The target is a bacterial zinc finger Ogr/Delta-type domain-containing protein: MKRINIKCPYCGSRAYLRPASVVYGDHTDDAGAKLYVCARYPACDAYVAAHKDTLLPMGTLADRNLRRKRMEAHSALNQLIGSGIMTRKQAYRWLQIQLGLPESEAHIAKFSELRCQKVIELCRALSRAQTRAA

The starting nanobody, numbered sequentially along its chain: QVQLVESGGGLVQPGGSLRLSCAASRSLSRFFWTGWYRQAPGKERESVASHRSDGTTNYADSVKGRFTISRDNAKNTVYLQMNSLKPEDTAVYYCTTIDLIYESTSWGQGTQVTVSS

Modelled complex:
Amino acid sequence: MKRINIKCPYCGSRAYLRPASVVYGDHTDDAGAKLYVCARYPACDAYVAAHKDTLLPMGTLADRNLRRKRMEAHSALNQLIGSGIMTRKQAYRWLQIQLGLPESEAHIAKFSELRCQKVIELCRALSRAQTRAA
Amino acid sequence: QVQLVESGGGLVQPGGSLRLSCAASRSLSRFFWTGWYRQAPGKERESVASHRSDGTTNYADSVKGRFTISRDNAKNTVYLQMNSLKPEDTAVYYCTTIDLIYESTSWGQGTQVTVSS
């Protein structure tokens, strides 16, 4: 089992792999879900999910503001996927192209607030263009 | 793994109402986004309504003022109240979610809504 040393980008404290219930409570009903959580949580509220299989971090630790922006980016992308404009695979390939990112970096859990905002704007622009072409 | 089960569809006359339900196998607090889509025969699936974890709702122009999305956290259920139904609302309605932790998308099996005289 690999040991991962992660520093919180907000306060410099170490982040530890902990059960998701530390943040979301027992009502998550997924005992296996893990997060990398800032040692100063909840005073420093940064965390990020761990991959289920590898337990490696899915991206960078995020505070409340960044998490909100990442959620908004996910919502925008899901609207494109759900509307049938593109499949999930096509959408993530499209993000790679639009953002100039390699596949390994085209994950919203790795994005800054600025990049999340760019995703949101790109998704809205594409939706508008598809509506006009109808 | 999240299972979504839609219910409440059926045959209704124009001007009627239906309430669709989407029962989730996990707490709704687990999802940062839930939504309803529909697909009419021979048409592409289209967004109808969505509800984000921050309370924000969004509606397609064609249903604004007639449809309302809501949630009951105690029952792990998302609802779509559909009023003043029109023949063009005839479609299979799908519930969908995005998991907050793993970012995985889930879809229900769909429920048929038919609006005809």

All structures and binding outcomes here are computed predictions, and none comes from an experiment.

## Mutant 1: N58F

The predicted verdict on N58F is a neutral change. The binder's Asn58, in CDR2, has no consistent contact with the target, and phenylalanine only grazes the target's Gln79. The position seems too peripheral for a larger side chain to add much. The starting design remains the parent, the best design so far and the basis for the next mutant.

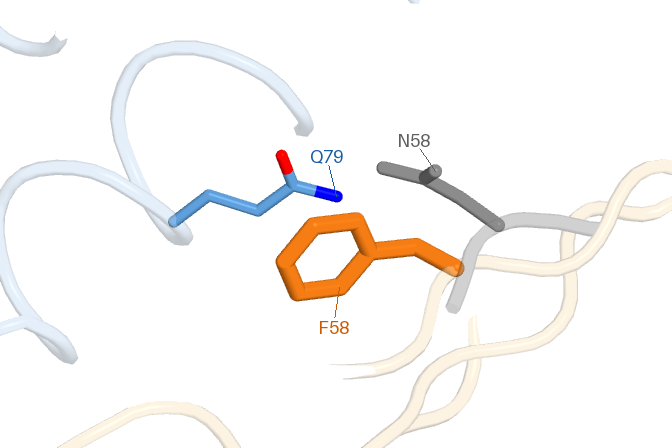
N58F beside the target's Gln79, with the old side chain in gray, the new one in orange and target residues in blue. Dashes in these pictures mark polar contacts in a single prediction; some don't hold up in repeat predictions, and the text doesn't count them.

## Mutant 2: W33E

Swap in W33E and the nanobody ends up a stronger binder in the model. Trp33, in CDR1, only brushes Ser75 and Asn78 on a target helix, whereas glutamate hydrogen-bonds to Ser75. A hydrogen-bond acceptor probably suits this polar patch better than a bulky ring. Elsewhere, the binder's Ser27 gains a hydrogen bond to the backbone of target His27, while the binder's Arg26 loses its salt bridge to target Asp29. This mutant becomes the parent.

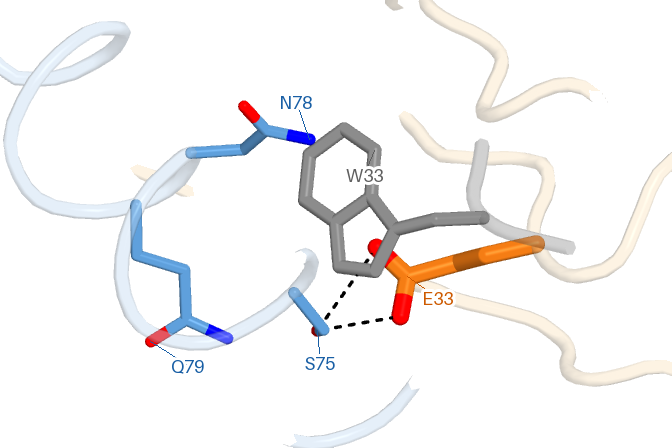
W33E with the target's Ser75, Asn78 and Gln79.

## Mutant 3: S27R

With S27R, predicted binding deteriorates sharply versus the parent. The binder's Ser27, in CDR1, hydrogen-bonds to the backbone of target His27 and uses its own backbone to bond with target Asp29. The arginine mutant cannot be placed reliably on the target, so its contacts are unknown. A long side chain may not fit where the two loops run so close. Ser27 stays.

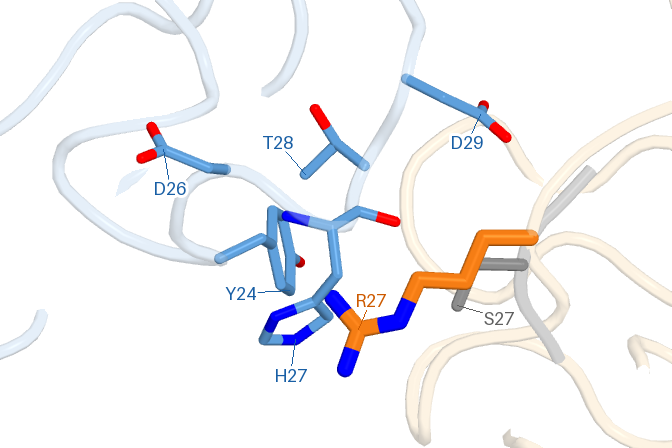
S27R laid onto the parent's pose, with target residues Tyr24, Asp26, His27, Thr28 and Asp29.

## Mutant 4: T105S

As far as predicted binding goes, T105S is neutral. Thr105, in CDR3, rests against the target's Asn78 and hydrogen-bonds to it. Serine does both and adds a hydrogen bond to target Arg88, although the binder's Ser27 loses its bond to the backbone of target His27. The shared hydroxyl seems to matter more than threonine's methyl group. The parent keeps Thr105.

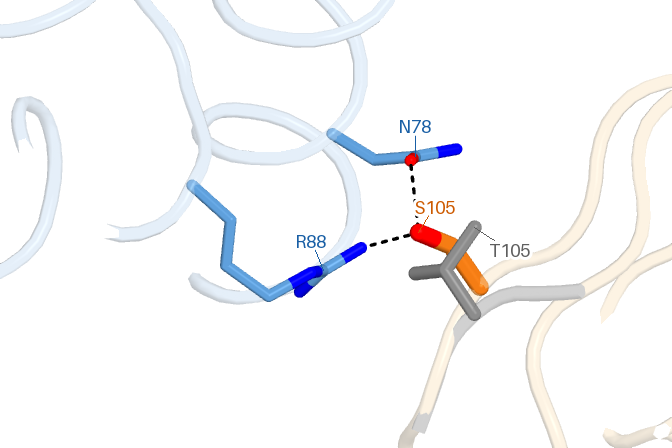
T105S with the target's Asn78 and Arg88.

## Mutant 5: S29Y and I101L

Set against the parent, the mutant carrying S29Y and I101L is predicted to bind much more tightly. In CDR1, Ser29 hardly reaches the target's His27, while tyrosine lies against it. In CDR3, leucine keeps the contact Ile101 makes with target Tyr24.

The binder's Arg52 gains a salt bridge to target Glu72, though it also nears the positive Arg68, and its Arg26 bonds to the backbone of target Asp29. Meanwhile, binder Ser27 loses its bond to the target's His27 backbone, and binder Arg30 parts from target Asp30. The new ring contact may help, but neither replacement is tested alone, so neither can take the credit. Both carry forward.

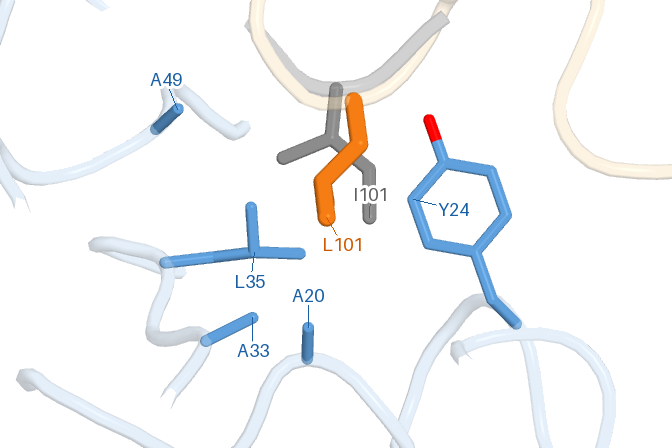
I101L with the target's Ala20, Tyr24, Ala33, Leu35 and Ala49.

## Mutant 6: R52H and E103F

The predicted verdict on R52H with E103F is a major setback. Arg52, in CDR2, forms a salt bridge with the target's Glu72 and a hydrogen bond with Ser75, but the shorter histidine only skims Ser75. In CDR3, phenylalanine keeps Glu103's contacts with target Met71 and His74, yet loses the hydrogen bond to His74 and the contact with Ala109.

Some contacts appear elsewhere, including a restored salt bridge from binder Arg30 to target Asp30. Losing polar bonds at both replaced positions plausibly outweighs them, though the blame cannot be divided. Neither replacement is kept.

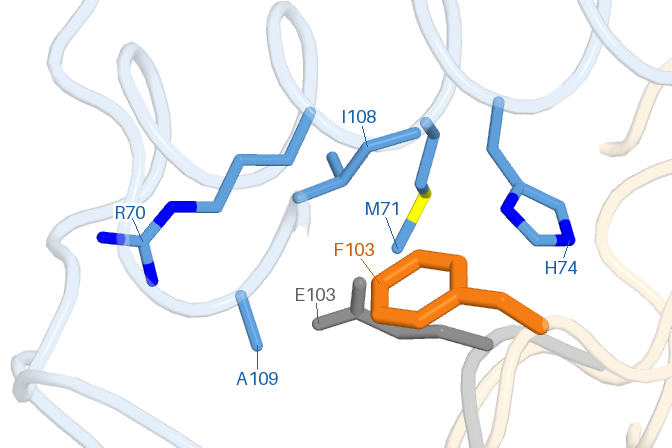
E103F with the target's Arg70, Met71, His74, Ile108 and Ala109.

## Mutant 7: I98L

Swap in I98L and the model gives a stronger binder. Ile98, in CDR3, sits against the target's His74 and Ser75. Leucine, which branches farther from the backbone, also reaches Met71 and probably fits this helix face better. The binder's Thr105 gains a hydrogen bond to target Asn78, and its Arg52 is no longer near target Arg68, while framework contacts with target Gln79 and Ser83 drop away. Leu98 joins the parent.

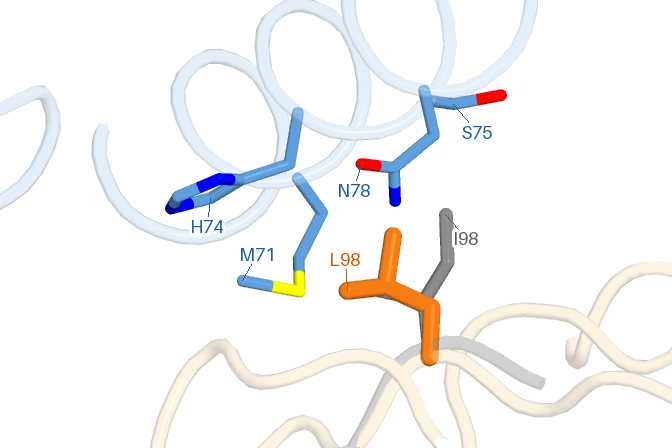
I98L with the target's Met71, His74, Ser75 and Asn78.

## Mutant 8: L98M

With L98M, computed binding falls far below the parent's. At this CDR3 position, methionine touches the same target residues as leucine: Met71, His74 and Ser75. The binder does lose Arg30's hydrogen bond to the backbone of target Thr28 and Thr105's snug contact with target Asn78. The contacts explain little of so large a drop, though methionine's flexibility may count against it. Leu98 stays.

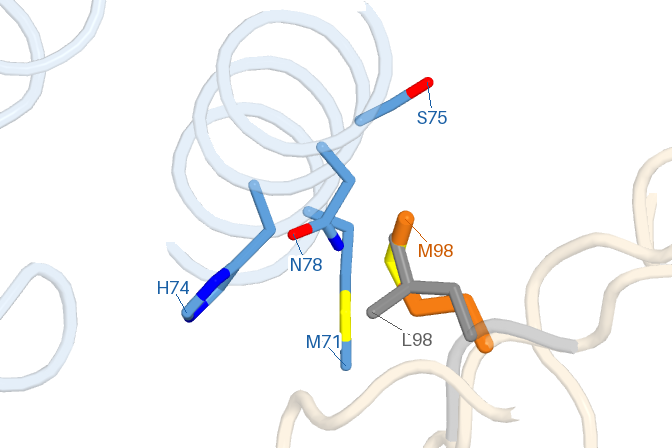
L98M with the target's Met71, His74, Ser75 and Asn78.

## Mutant 9: R26N

For predicted binding, R26N is neutral. Arg26, in CDR1, lies along the target's Asp29 and Asp30, hydrogen-bonding to the backbone of the first and forming a salt bridge with the second. It also sits near the target's positive Lys52. Asparagine retains only contact with Asp29, while the binder's Tyr102 picks up a hydrogen bond to Asp30. That bond and relief from repulsion may offset the losses. The parent is unchanged.

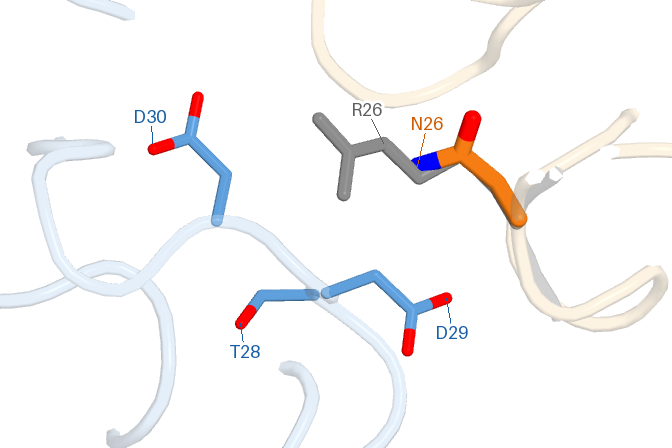
R26N with the target's Thr28, Asp29 and Asp30.

## Mutant 10: R26K and S27K

Compared with the parent, the mutant with R26K and S27K is expected to bind far more weakly. Lys26 holds none of arginine's contacts with the target's Asp29 and Asp30, and Lys27 only grazes target His27, which serine sits firmly against. The whole nanobody settles differently, gaining contacts with target Tyr24 but losing those from its Phe32 to target Met71 and its Glu33 to target Ser75. The result echoes S27R and suggests that position 27 needs a small residue, although R26K may contribute. Both replacements are dropped.

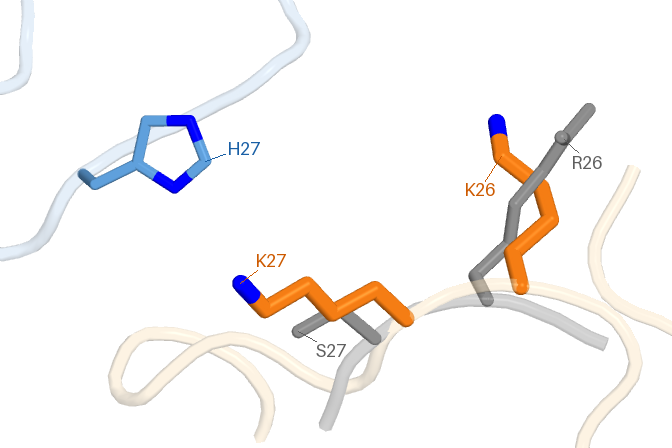
R26K and S27K near the target's His27, with the parent laid onto the mutant's pose.

## Mutant 11: F32L

The predicted verdict on F32L is a large setback. Phe32, in CDR1, leans on the target's Met71, and aromatic rings often pair well with methionine. With leucine, the model finds no dependable arrangement for the complex. The smaller side chain may fail to cover Met71 or to support the binder's loop. Phe32 stays.

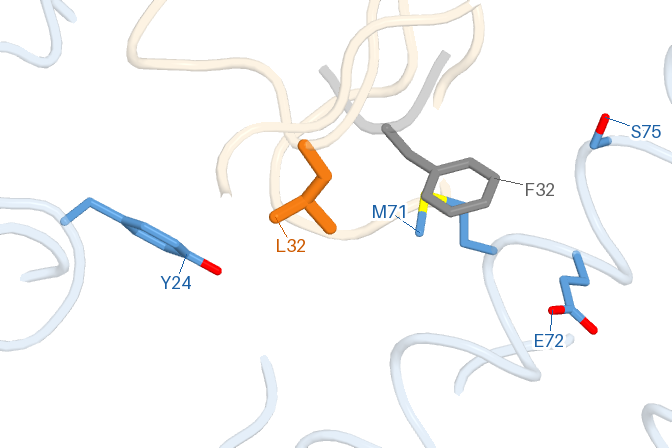
F32L with the target's Tyr24, Met71, Glu72 and Ser75.

## Mutant 12: Y102R

Swap in Y102R and the nanobody comes out a weaker binder in the model. Tyr102, in CDR3, rests on the target's Ala33 and Lys52. Arginine keeps both contacts and adds a salt bridge to target Asp30, but it puts a positive charge beside Lys52. The binder's Glu103 also loses touch with target Ala109. Repulsion and the missing ring probably cost more than the salt bridge returns. The parent keeps Tyr102.

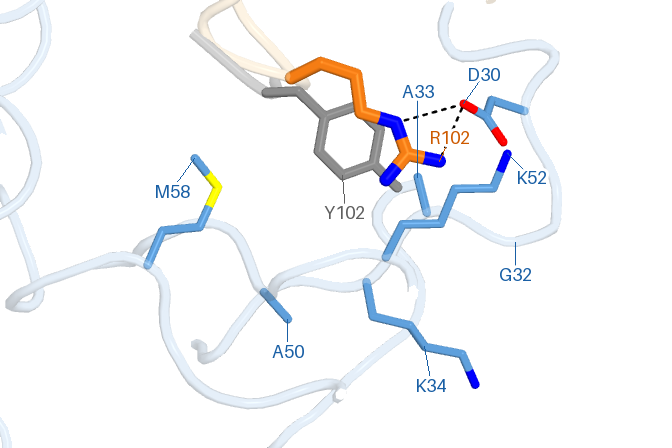
Y102R with nearby target residues, including Asp30, Ala33, Lys52 and Met58.

## Mutant 13: L101Y and Y102T

With L101Y and Y102T together, predicted binding deteriorates steeply. In CDR3, Tyr101 keeps leucine's contact with the target's Tyr24 but loses Ala33. Thr102 gives up tyrosine's contacts with target Ala33 and Lys52 and only brushes Met58. The binder's Arg26 gains a salt bridge to target Asp29, which apparently cannot make up for leaving this patch uncovered. Either replacement could be responsible, and neither carries forward.

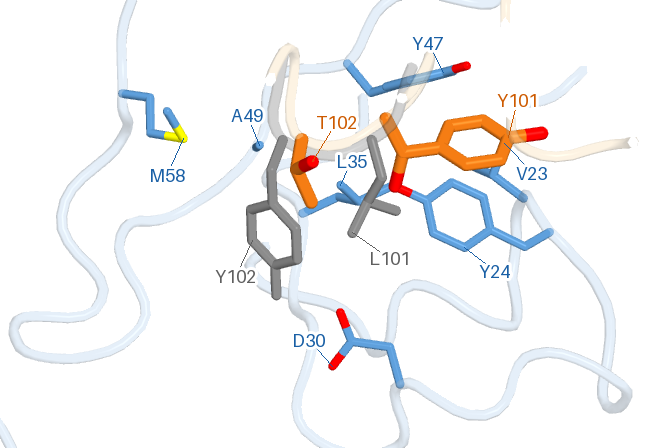
L101Y and Y102T with nearby target residues, including Tyr24, Leu35, Ala49 and Met58.

## Mutant 14: R26Y

As far as modelled binding goes, R26Y is beneficial. Tyrosine lies against the target's Asp29 and Asp30, as arginine does, but without the hydrogen bond, the salt bridge or the positive charge near target Lys52. Asparagine also removes that charge and only breaks even, so tyrosine's advantage may come from covering both aspartates as well. This CDR1 replacement enters the parent.

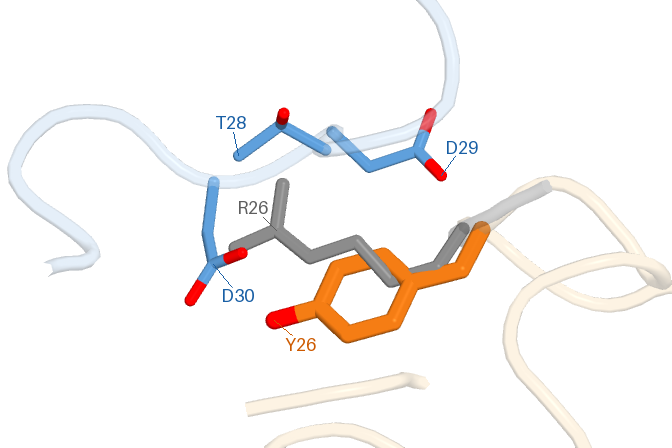
R26Y with the target's Thr28, Asp29 and Asp30.

## Mutant 15: E103G

Next to the parent, the E103G mutant is predicted to bind more weakly. Glu103, in CDR3, touches the target's Met71, His74 and Ala109 and hydrogen-bonds to His74. Glycine offers only a backbone hydrogen bond to His74. The binder's Ser27 and Arg30 also lose hydrogen bonds, and its Tyr102 leaves target Ala33. Removing the side chain likely opens a gap and loosens the loop. Glu103 stays.

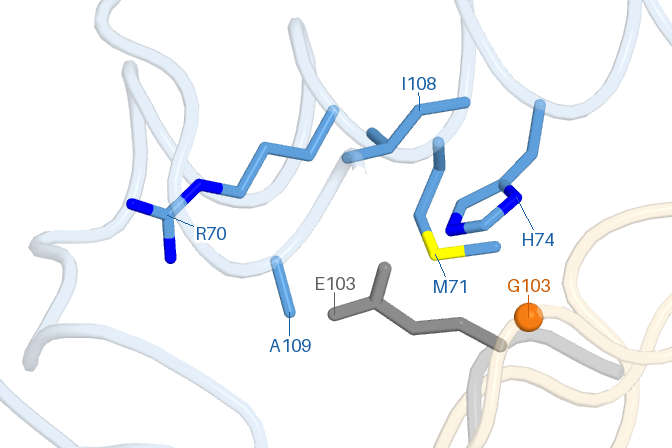
E103G with the target's Arg70, Met71, His74, Ile108 and Ala109.

## Mutant 16: Y102H

The computed verdict on Y102H is a severe setback. In the current parent, CDR3's Tyr102 spreads across the target's Ala33, Ala49, Lys52 and Met58. Histidine makes only glancing contact with target Asp30 and Met58, and its smaller, more polar ring seems unable to fill the site. A new salt bridge from the binder's Asp54 to target Arg68 does not rescue it. Tyr102 is retained.

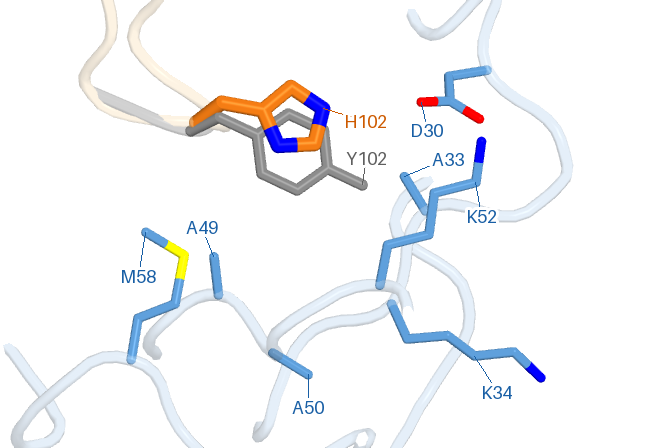
Y102H with nearby target residues, including Asp30, Ala33, Ala49, Lys52 and Met58.

## Mutant 17: F32M

Swap in F32M and the result is predicted to be a much weaker binder. CDR1's Phe32 now touches the target's Met71 and Glu72, while methionine keeps only Met71. The binder's Ser27, Arg30 and Arg52 lose hydrogen bonds to the target, although CDR3 gains contacts with target Ala49, Ala109 and Arg88. Taken with F32L, this suggests that the position needs a flat, rigid ring as well as hydrophobicity. The parent stands.

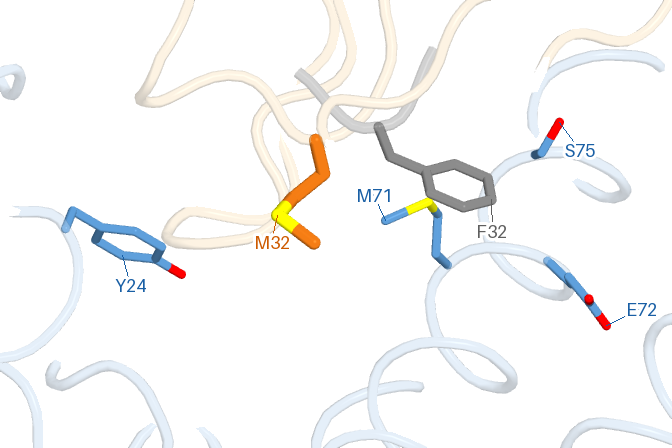
F32M with the target's Tyr24, Met71, Glu72 and Ser75.

## Mutant 18: E103K

With E103K, predicted binding drops far below the parent's. Lysine in CDR3 still touches the target's Met71 and His74, but loses glutamate's hydrogen bond to His74 and its contact with Ala109. Bonds from binder Ser27 to target His27 and binder Arg30 to target Asp30 also disappear. A positive charge is probably unwelcome near the target's Arg70, and even glycine, which keeps a bond to His74, fares less badly. Glu103 stays.

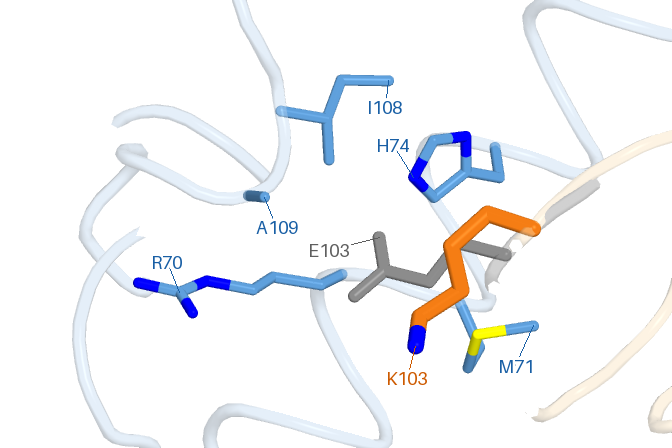
E103K with the target's Arg70, Met71, His74, Ile108 and Ala109.

## What this target wants

The best design is mutant 14, which carries R26Y, S29Y, W33E, I98L and I101L. It has a confidently modelled interface and is predicted to bind far better than the starting nanobody.

Its sequence: QVQLVESGGGLVQPGGSLRLSCAASYSLYRFFETGWYRQAPGKERESVASHRSDGTTNYADSVKGRFTISRDNAKNTVYLQMNSLKPEDTAVYYCTTLDLLYESTSWGQGTQVTVSS

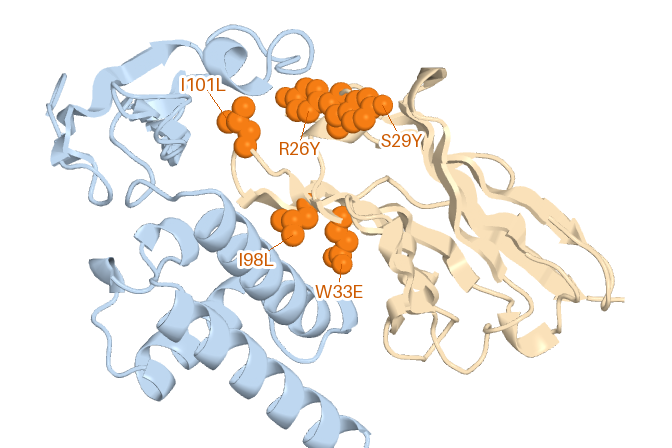
The final complex, with the target in pale blue, the binder in pale orange and side chains that differ from the start as orange spheres.

Along the target helix from Met71 to Asn78, the predictions favor closely fitted hydrophobic residues alongside polar partners. On the binder, that means phenylalanine at 32 and leucine at 98 against target Met71, glutamate at 33 bonding to Ser75, and glutamate at 103 bonding to His74. The binder's Arg52 also bonds to Ser75, while threonine or serine serves at 105.

At the target loop from His27 to Asp30, they favor a binder with tyrosine at 26 and a small serine at 27. Tyrosine at 102 covers the patch around target Ala33, Ala49, Lys52 and Met58. The binder's Tyr29 and Leu101, against target His27 and Tyr24 respectively, are supported only as a pair.

The predictions argue against long, positive side chains at binder positions 27, 102 and 103, against removing the side chain at 103, and against giving up Phe32 or Tyr102. Even conservative hydrophobic replacements such as L98M can be costly, and a new salt bridge does not appear to make up for a poorer fit.